Reading a minibinder interface with an HxlR-type protein

The target is an HTH hxlR-type domain-containing protein from Actinomycetes: MTRTSSATSAWDGDPHGEVDHPVPDCPVEVTLRALRGRWTTLVVRELFEGERAFGDLAAALPTLSDKVLADRLAQLVASGVVVRVREPGWPSRVRYSLTARGHALRGVLDAMWAWGAATAT

The starting design is a 91-residue minibinder: SNEERVAAYLREERRLRDRRAFVEPLVVFFAGLAAAVNAMEQGARRAGASEEKVRSLASLRKAAEERVQAHQDVVETLRAAMRKADRERRQ

Predicted starting complex, target first:
Amino acid sequence: MTRTSSATSAWDGDPHGEVDHPVPDCPVEVTLRALRGRWTTLVVRELFEGERAFGDLAAALPTLSDKVLADRLAQLVASGVVVRVREPGWPSRVRYSLTARGHALRGVLDAMWAWGAATAT
Amino acid sequence: SNEERVAAYLREERRLRDRRAFVEPLVVFFAGLAAAVNAMEQGARRAGASEEKVRSLASLRKAAEERVQAHQDVVETLRAAMRKADRERRQ
């Protein structure tokens, strides 16, 4: 007799198995919107190490123009992944850091990387 | 000095390689996601699923395809930067 195993399991993001097709508020689609645009994943990666000034990010990604970097940071702030903080004092300094939602992207990117790296052989 | 120039080149080359190593697997991931969603979309069409469900799947497929293209563009930019750095080292 063949042994059968039902391997259905709710995943942590949908513990009740309620997602049965992509919808606009589907967690996968939300994640893809947060990661839209060239360079976005590398900018997020740089911020995993901690709070950064614009110049720190530009130095870490020298092939990325200042205009594109500024555009991506604005996009990440608007999407709630990054928070922009103006420090008091003179000259005024602006720093960027990940929100709690932004920090959660580490696990997402790690899983995507691992899957892609294993598949790319 | 020449030692400083070589050290700067090696540091830049390593930085570019690190960035490529991070991004290239993401290209593969998004391509796989796009292919999987495409199969789901075509299966839904064959099964007579609602137009709303088919459109939702098409939207997700297109989002994944956009990430493939975006990450491919970054890879090509990094490859071009590596070629430029190599040419400048030889001068």

Two binder helices cover the site. Helix 1 lies against a largely nonpolar surface that includes target L42, M112, W113, W115 and G116, with charged R45 and E46 alongside. Helix 2 runs past target L32 and the loop from R36 to W39.

All structures and binding outcomes here are computed predictions, and none is measured. Each step makes one or more swaps in the binder and is compared with the running best, initially the starting design.

Step 1. Binder L16 grazes target T63, while binder R19 touches target L42, forms a salt bridge with E46 and hydrogen-bonds to the A60 backbone. Binder S59 hydrogen-bonds to target E29. If the binder carries L16Y/R19V/S59R, does binding get stronger? Prediction: No, it weakens greatly, and the binder cannot be placed with confidence. Lost polar contacts may contribute, but the three swaps cannot be judged separately.

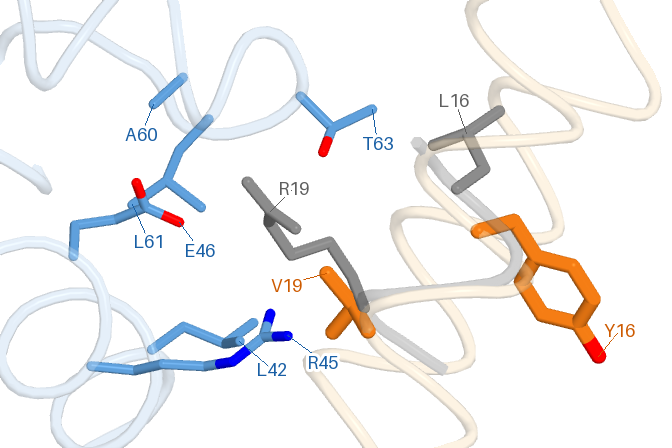
R19V and L16Y overlaid on the earlier pose near target L42, E46 and T63, with old side chains gray, new ones orange and target residues blue. In every panel, a dashed line is a polar contact in that particular model; only those that persist from model to model count as bonds in the text.

Step 2. Binder F29, in helix 1, rests against target M112 and W115. With F29I, does the binder become less sticky? Prediction: Yes, much less sticky. No reliable pose emerges. A short, branched isoleucine probably cannot replace the broad ring against methionine and tryptophan.

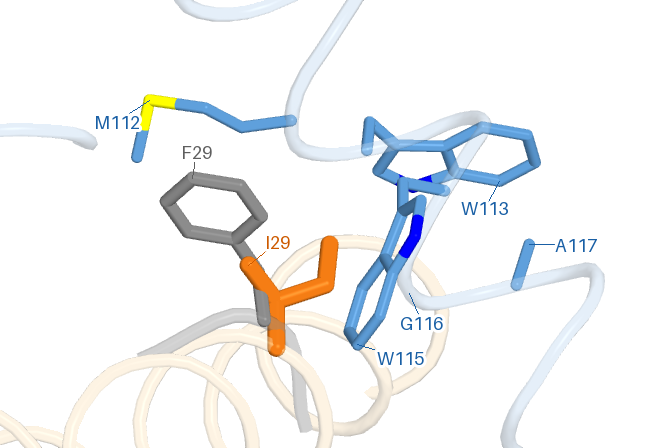
F29I overlaid on the earlier pose near target M112 and W115.

Step 3. Along helix 1, R15 touches target P62, V23 touches target L42, and P25 sits against target W113, G116 and A117. Does R15Y/V23Y/P25F outperform the running best at binding? Prediction: No, it underperforms badly. Its placement is uncertain. Three new aromatic rings may crowd this face, though none can be singled out.

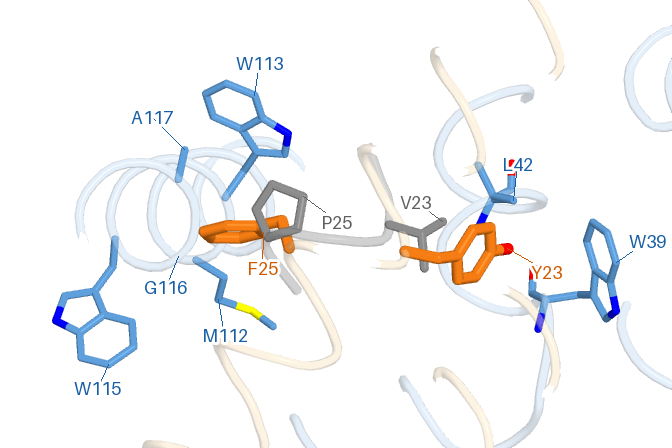
P25F and V23Y overlaid on the earlier pose near target L42, W113 and G116.

Step 4. Binder D18, in helix 1, only brushes target R45. Is the binder worse after D18Y than the running best? Prediction: Yes, it binds far worse, with no dependable pose. Aspartate may offer a useful attraction to the arginine, but so faint a contact hardly explains the size of the loss.

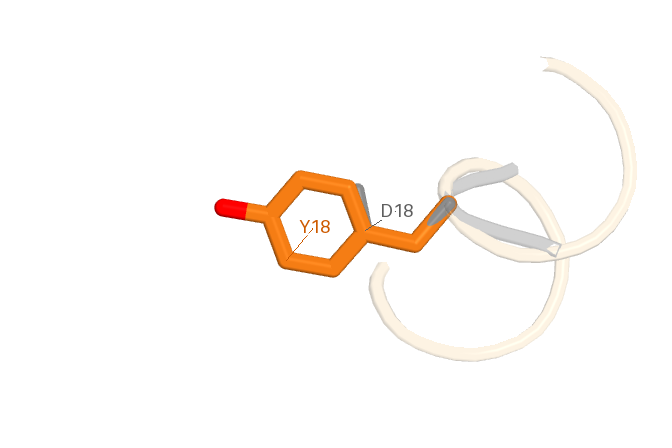
D18Y overlaid on the earlier pose, with no target residue close enough to draw.

Step 5. Binder R19 pairs with target E46, while on helix 2, A63 touches target L32 and D73 touches target R38. How does R19W/A63W/D73Q look for binding? Prediction: Poor; binding deteriorates sharply. No clear arrangement is found. Added bulk and the removal of complementary charges are both plausible causes.

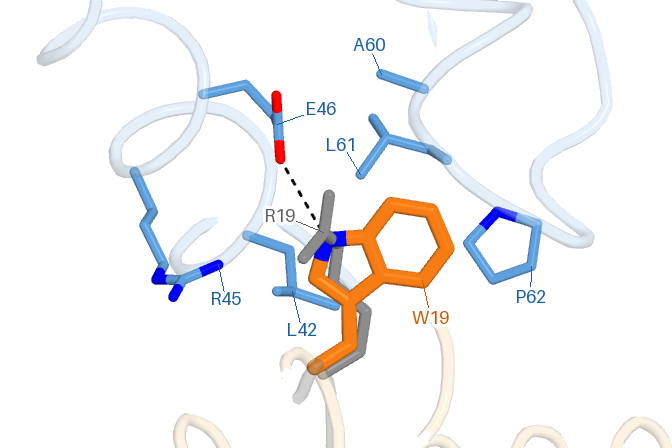
R19W beside target L42, R45 and E46.

Step 6. Binder F29 meets target M112 and W115, and binder L78 meets target W39. Binder R67 lies against target L32 and R36, hydrogen-bonding to the L32 backbone. Is F29L/R67E/L78S better, worse or a tie? Prediction: Worse, by a wide margin. The pose is unresolved. Reduced nonpolar contact on both helices could be responsible, and the effect of the charge reversal cannot be separated out.

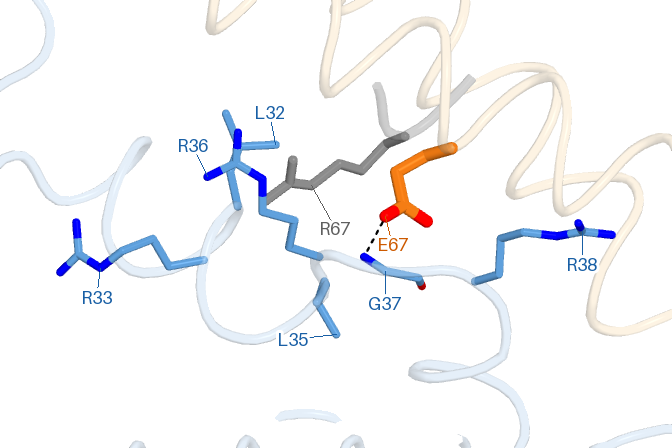
R67E beside target L32, R36 and G37.

Step 7. Binder L33, in helix 1, leans on target L32. If the binder carries L33V, does binding strengthen? Prediction: No, it weakens markedly, leaving no trustworthy pose. Valine is shorter than leucine and less suited to a helix, and either property might matter.

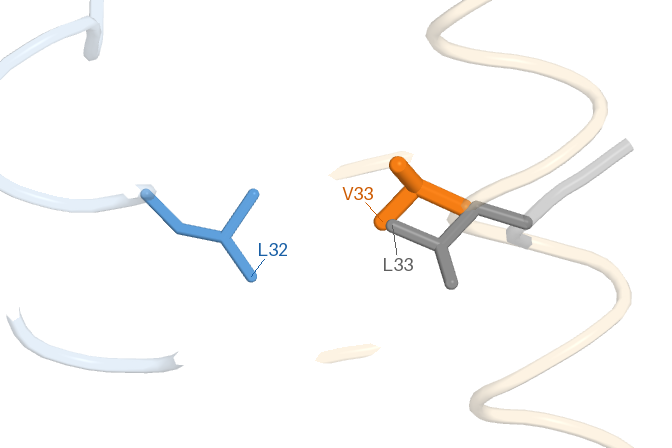
L33V beside target L32.

Step 8. Binder P25 nestles against target W113, G116 and A117. Does P25Q make the binder less sticky? Prediction: Yes, far less sticky. The binder finds no convincing position. Glycine and alanine let a partner come very close to the target helix, which probably suits a compact ring better than a flexible polar chain.

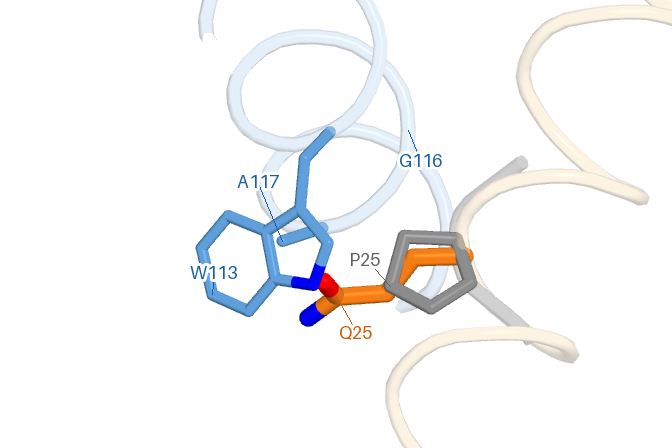
P25Q overlaid on the earlier pose near target W113, G116 and A117.

Step 9. P25H puts an aromatic ring where that same proline meets target W113, G116 and A117. Does it outperform the running best? Prediction: No, it falls far short, again without a reliable pose. Simply having a ring seems insufficient; proline's particular shape or backbone constraint may be what counts.

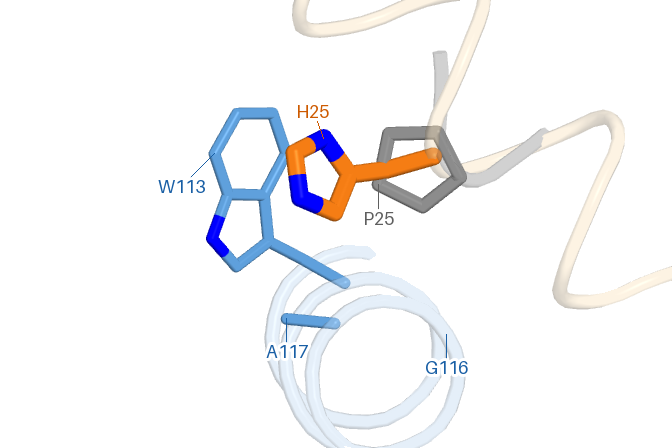
P25H beside target W113, G116 and A117.

Step 10. Binder R15 touches target P62, binder F22 covers target T41, L42 and R45, and binder R67 contacts target L32 and R36. Is the binder worse after R15V/F22I/R67D? Prediction: No, it binds better, and all three swaps enter the running best. V15 still touches target P62. I22 keeps target L42 and R45, loses T41 and gains a backbone hydrogen bond to W113. D67 hydrogen-bonds to the backbone of target G37, which binder A70 now also touches, while binder H71 loses its bond to target T41. Aspartate plausibly suits a loop bearing target R36 and R38 better than arginine does, but the gain belongs to the set.

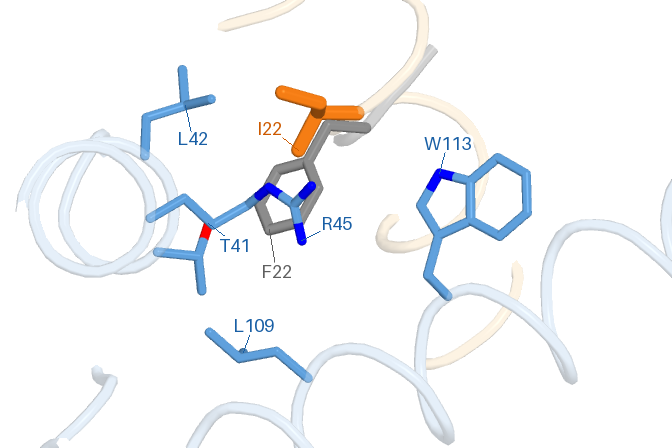
F22I beside target T41, L42, R45 and W113.

Step 11. In the new running best, P25 meets target W113, G116 and A117, binder A63 has no steady partner, and D67 bonds to target G37. How does P25A/A63R/D67R look for binding? Prediction: Poor; binding falls steeply, and the placement becomes uncertain. Losing the proline's fit could hurt, as could adding two arginines near a positive target loop.

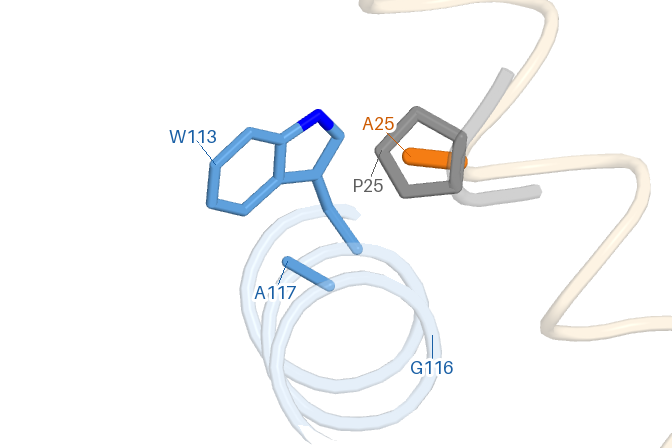
P25A overlaid on the earlier pose near target W113, G116 and A117.

Step 12. Binder I22 touches target L42 and R45, and its backbone bonds to target W113. Is I22F better, worse or a tie? Prediction: Better, by a wide margin, making this the running best with V15 and D67 retained. F22 keeps those contacts and adds packing against target T41 and W113. Binder D18 gains a salt bridge with target R45, although binder R19 also comes near that positive charge. The broad ring probably fills this site more completely, which suggests that step 10 improves despite its isoleucine.

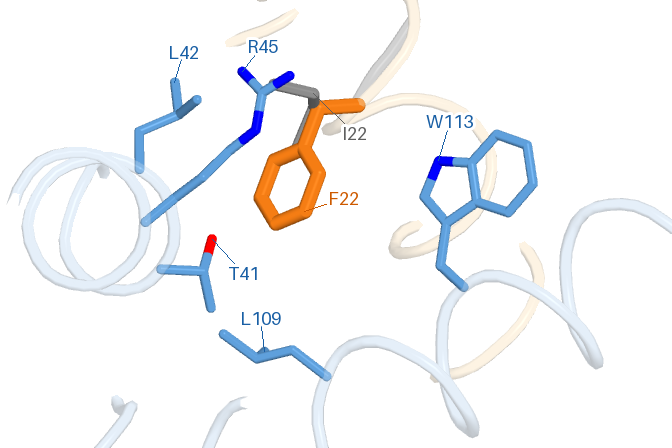
I22F beside target T41, L42, R45 and W113.

Step 13. Binder R19 touches target L42 and L61, pairs with E46, bonds to the A60 backbone and lies near R45. If the binder carries R19Q, does binding get stronger? Prediction: No, it stays about the same, so R19 remains. Q19 keeps target L42 and the bond to A60. Losing the salt bridge may be offset by relief from repulsion with target R45.

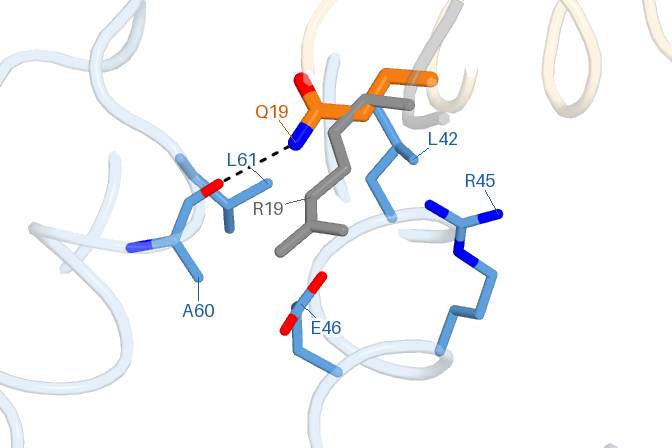
R19Q beside target L42, R45, E46 and A60.

Step 14. On helix 2, E52 has no steady partner, L60 skims target V28, E29 and L32, and binder V74 rests on target R38 and W39. With E52I/L60N/V74Y, is the binder less sticky? Prediction: Yes, much less sticky. I52 reaches target D20, N60 grazes target W11 and E29, and Y74 meets target W39 and L42. Binder D73 gains a salt bridge with target R38, but binder R19 loses its bridge to target E46 and binder T77 leaves target W39. The bulky tyrosine may shift the interface, though it is not tested alone.

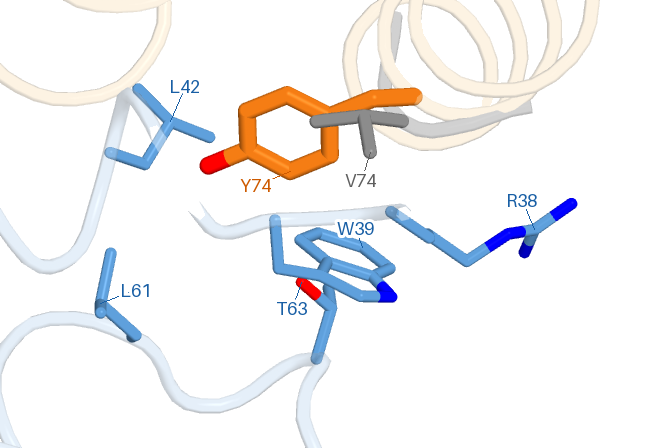
V74Y beside target R38, W39 and L42.

Step 15. Binder S59, in helix 2, now only brushes target E29. Does S59T outperform the running best? Prediction: No, they perform alike, and serine stays. T59 makes no steady target contact, so this position seems peripheral.

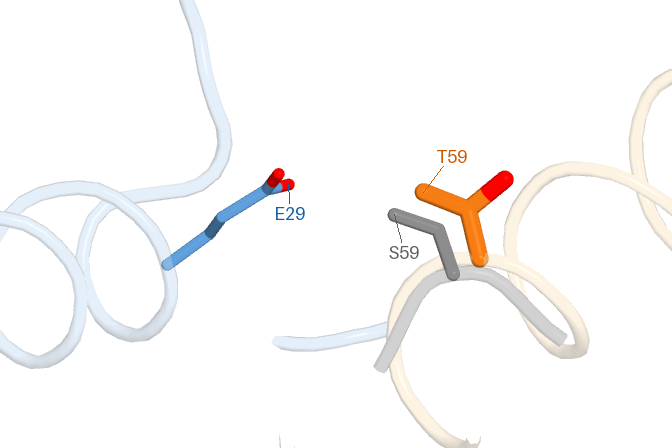
S59T beside target E29.

Step 16. Binder V28 touches target G116 and T119, binder V74 touches target R38 and W39, and binder A81 grazes target T63. Is the binder worse after V28Y/V74I/A81H? Prediction: Yes, it binds far worse. Y28 adds target A120, I74 keeps both partners and H81 settles against target T63. However, binder D67 and A70 lose target G37, and binder L78 loses target W39. Together, the larger side chains may lift helix 2 away from parts of the loop.

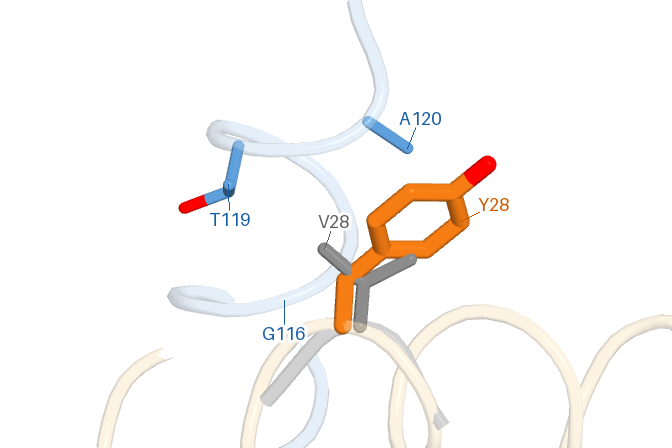
V28Y beside target G116, T119 and A120.

Step 17. Binder A63, in helix 2, makes only glancing contact with target R36. How does A63S look for binding? Prediction: Unremarkable, with binding about unchanged, so alanine stays. S63 hydrogen-bonds to target R36, but that bond may merely replace one with water.

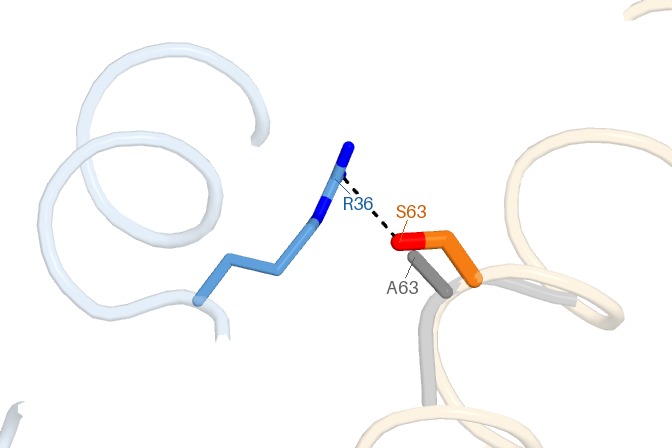
A63S beside target R36.

Step 18. Binder L26, in helix 1, sits among target T41, M112 and W113. Is L26T better, worse or a tie? Prediction: Worse, and greatly so. T26 retains only target M112, and binder F22 loses its backbone bond to target W113. The short, polar threonine probably underfills this space and loosens the neighboring turn's contact.

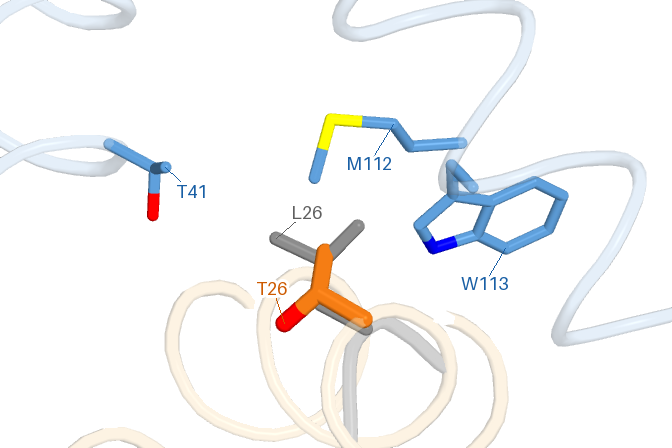
L26T beside target T41, M112 and W113.

The best design overall comes from step 12. It differs from the start by R15V/R67D and is predicted to bind far better, although neither swap is tested alone.

Its sequence is: SNEERVAAYLREERVLRDRRAFVEPLVVFFAGLAAAVNAMEQGARRAGASEEKVRSLASLRKAAEEDVQAHQDVVETLRAAMRKADRERRQ

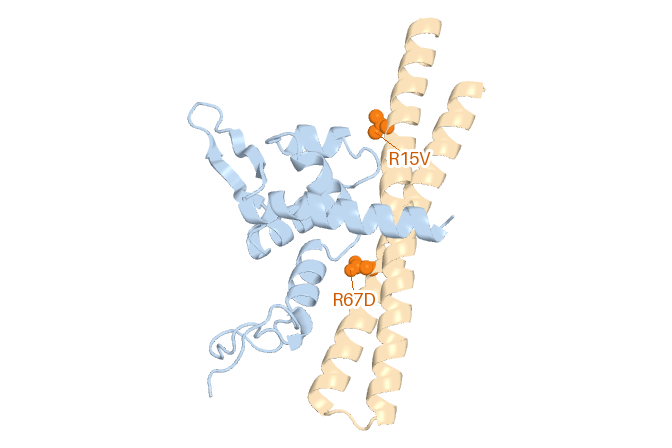
The final complex, with the target pale blue, the binder pale orange and the side chains that differ from the start as orange spheres.

What, then, does this target want? On binder helix 1, the predictions favor a closely fitted nonpolar face: aromatic F22 against target T41, L42, R45 and W113, compact P25 against target G116 and A117, leucine at 26 against target M112 and W113, and aromatic F29 against target M112 and W115. They also favor keeping binder L33, and acidic D18 beside target R45. Binder position 19 accepts arginine or glutamine, both of which bond to the target A60 backbone.

On helix 2, the predictions favor aspartate at 67 by target G37, in combination with valine at 15 on helix 1, and binder A70, D73, V74, T77 and L78 lying along target R38 and W39. Conservative swaps at binder 59 and 63 make little difference. The predictions argue against shrinking binder 22, 26, 29 or 33, replacing the proline at 25, or adding several bulky side chains at once, even when they make new contacts.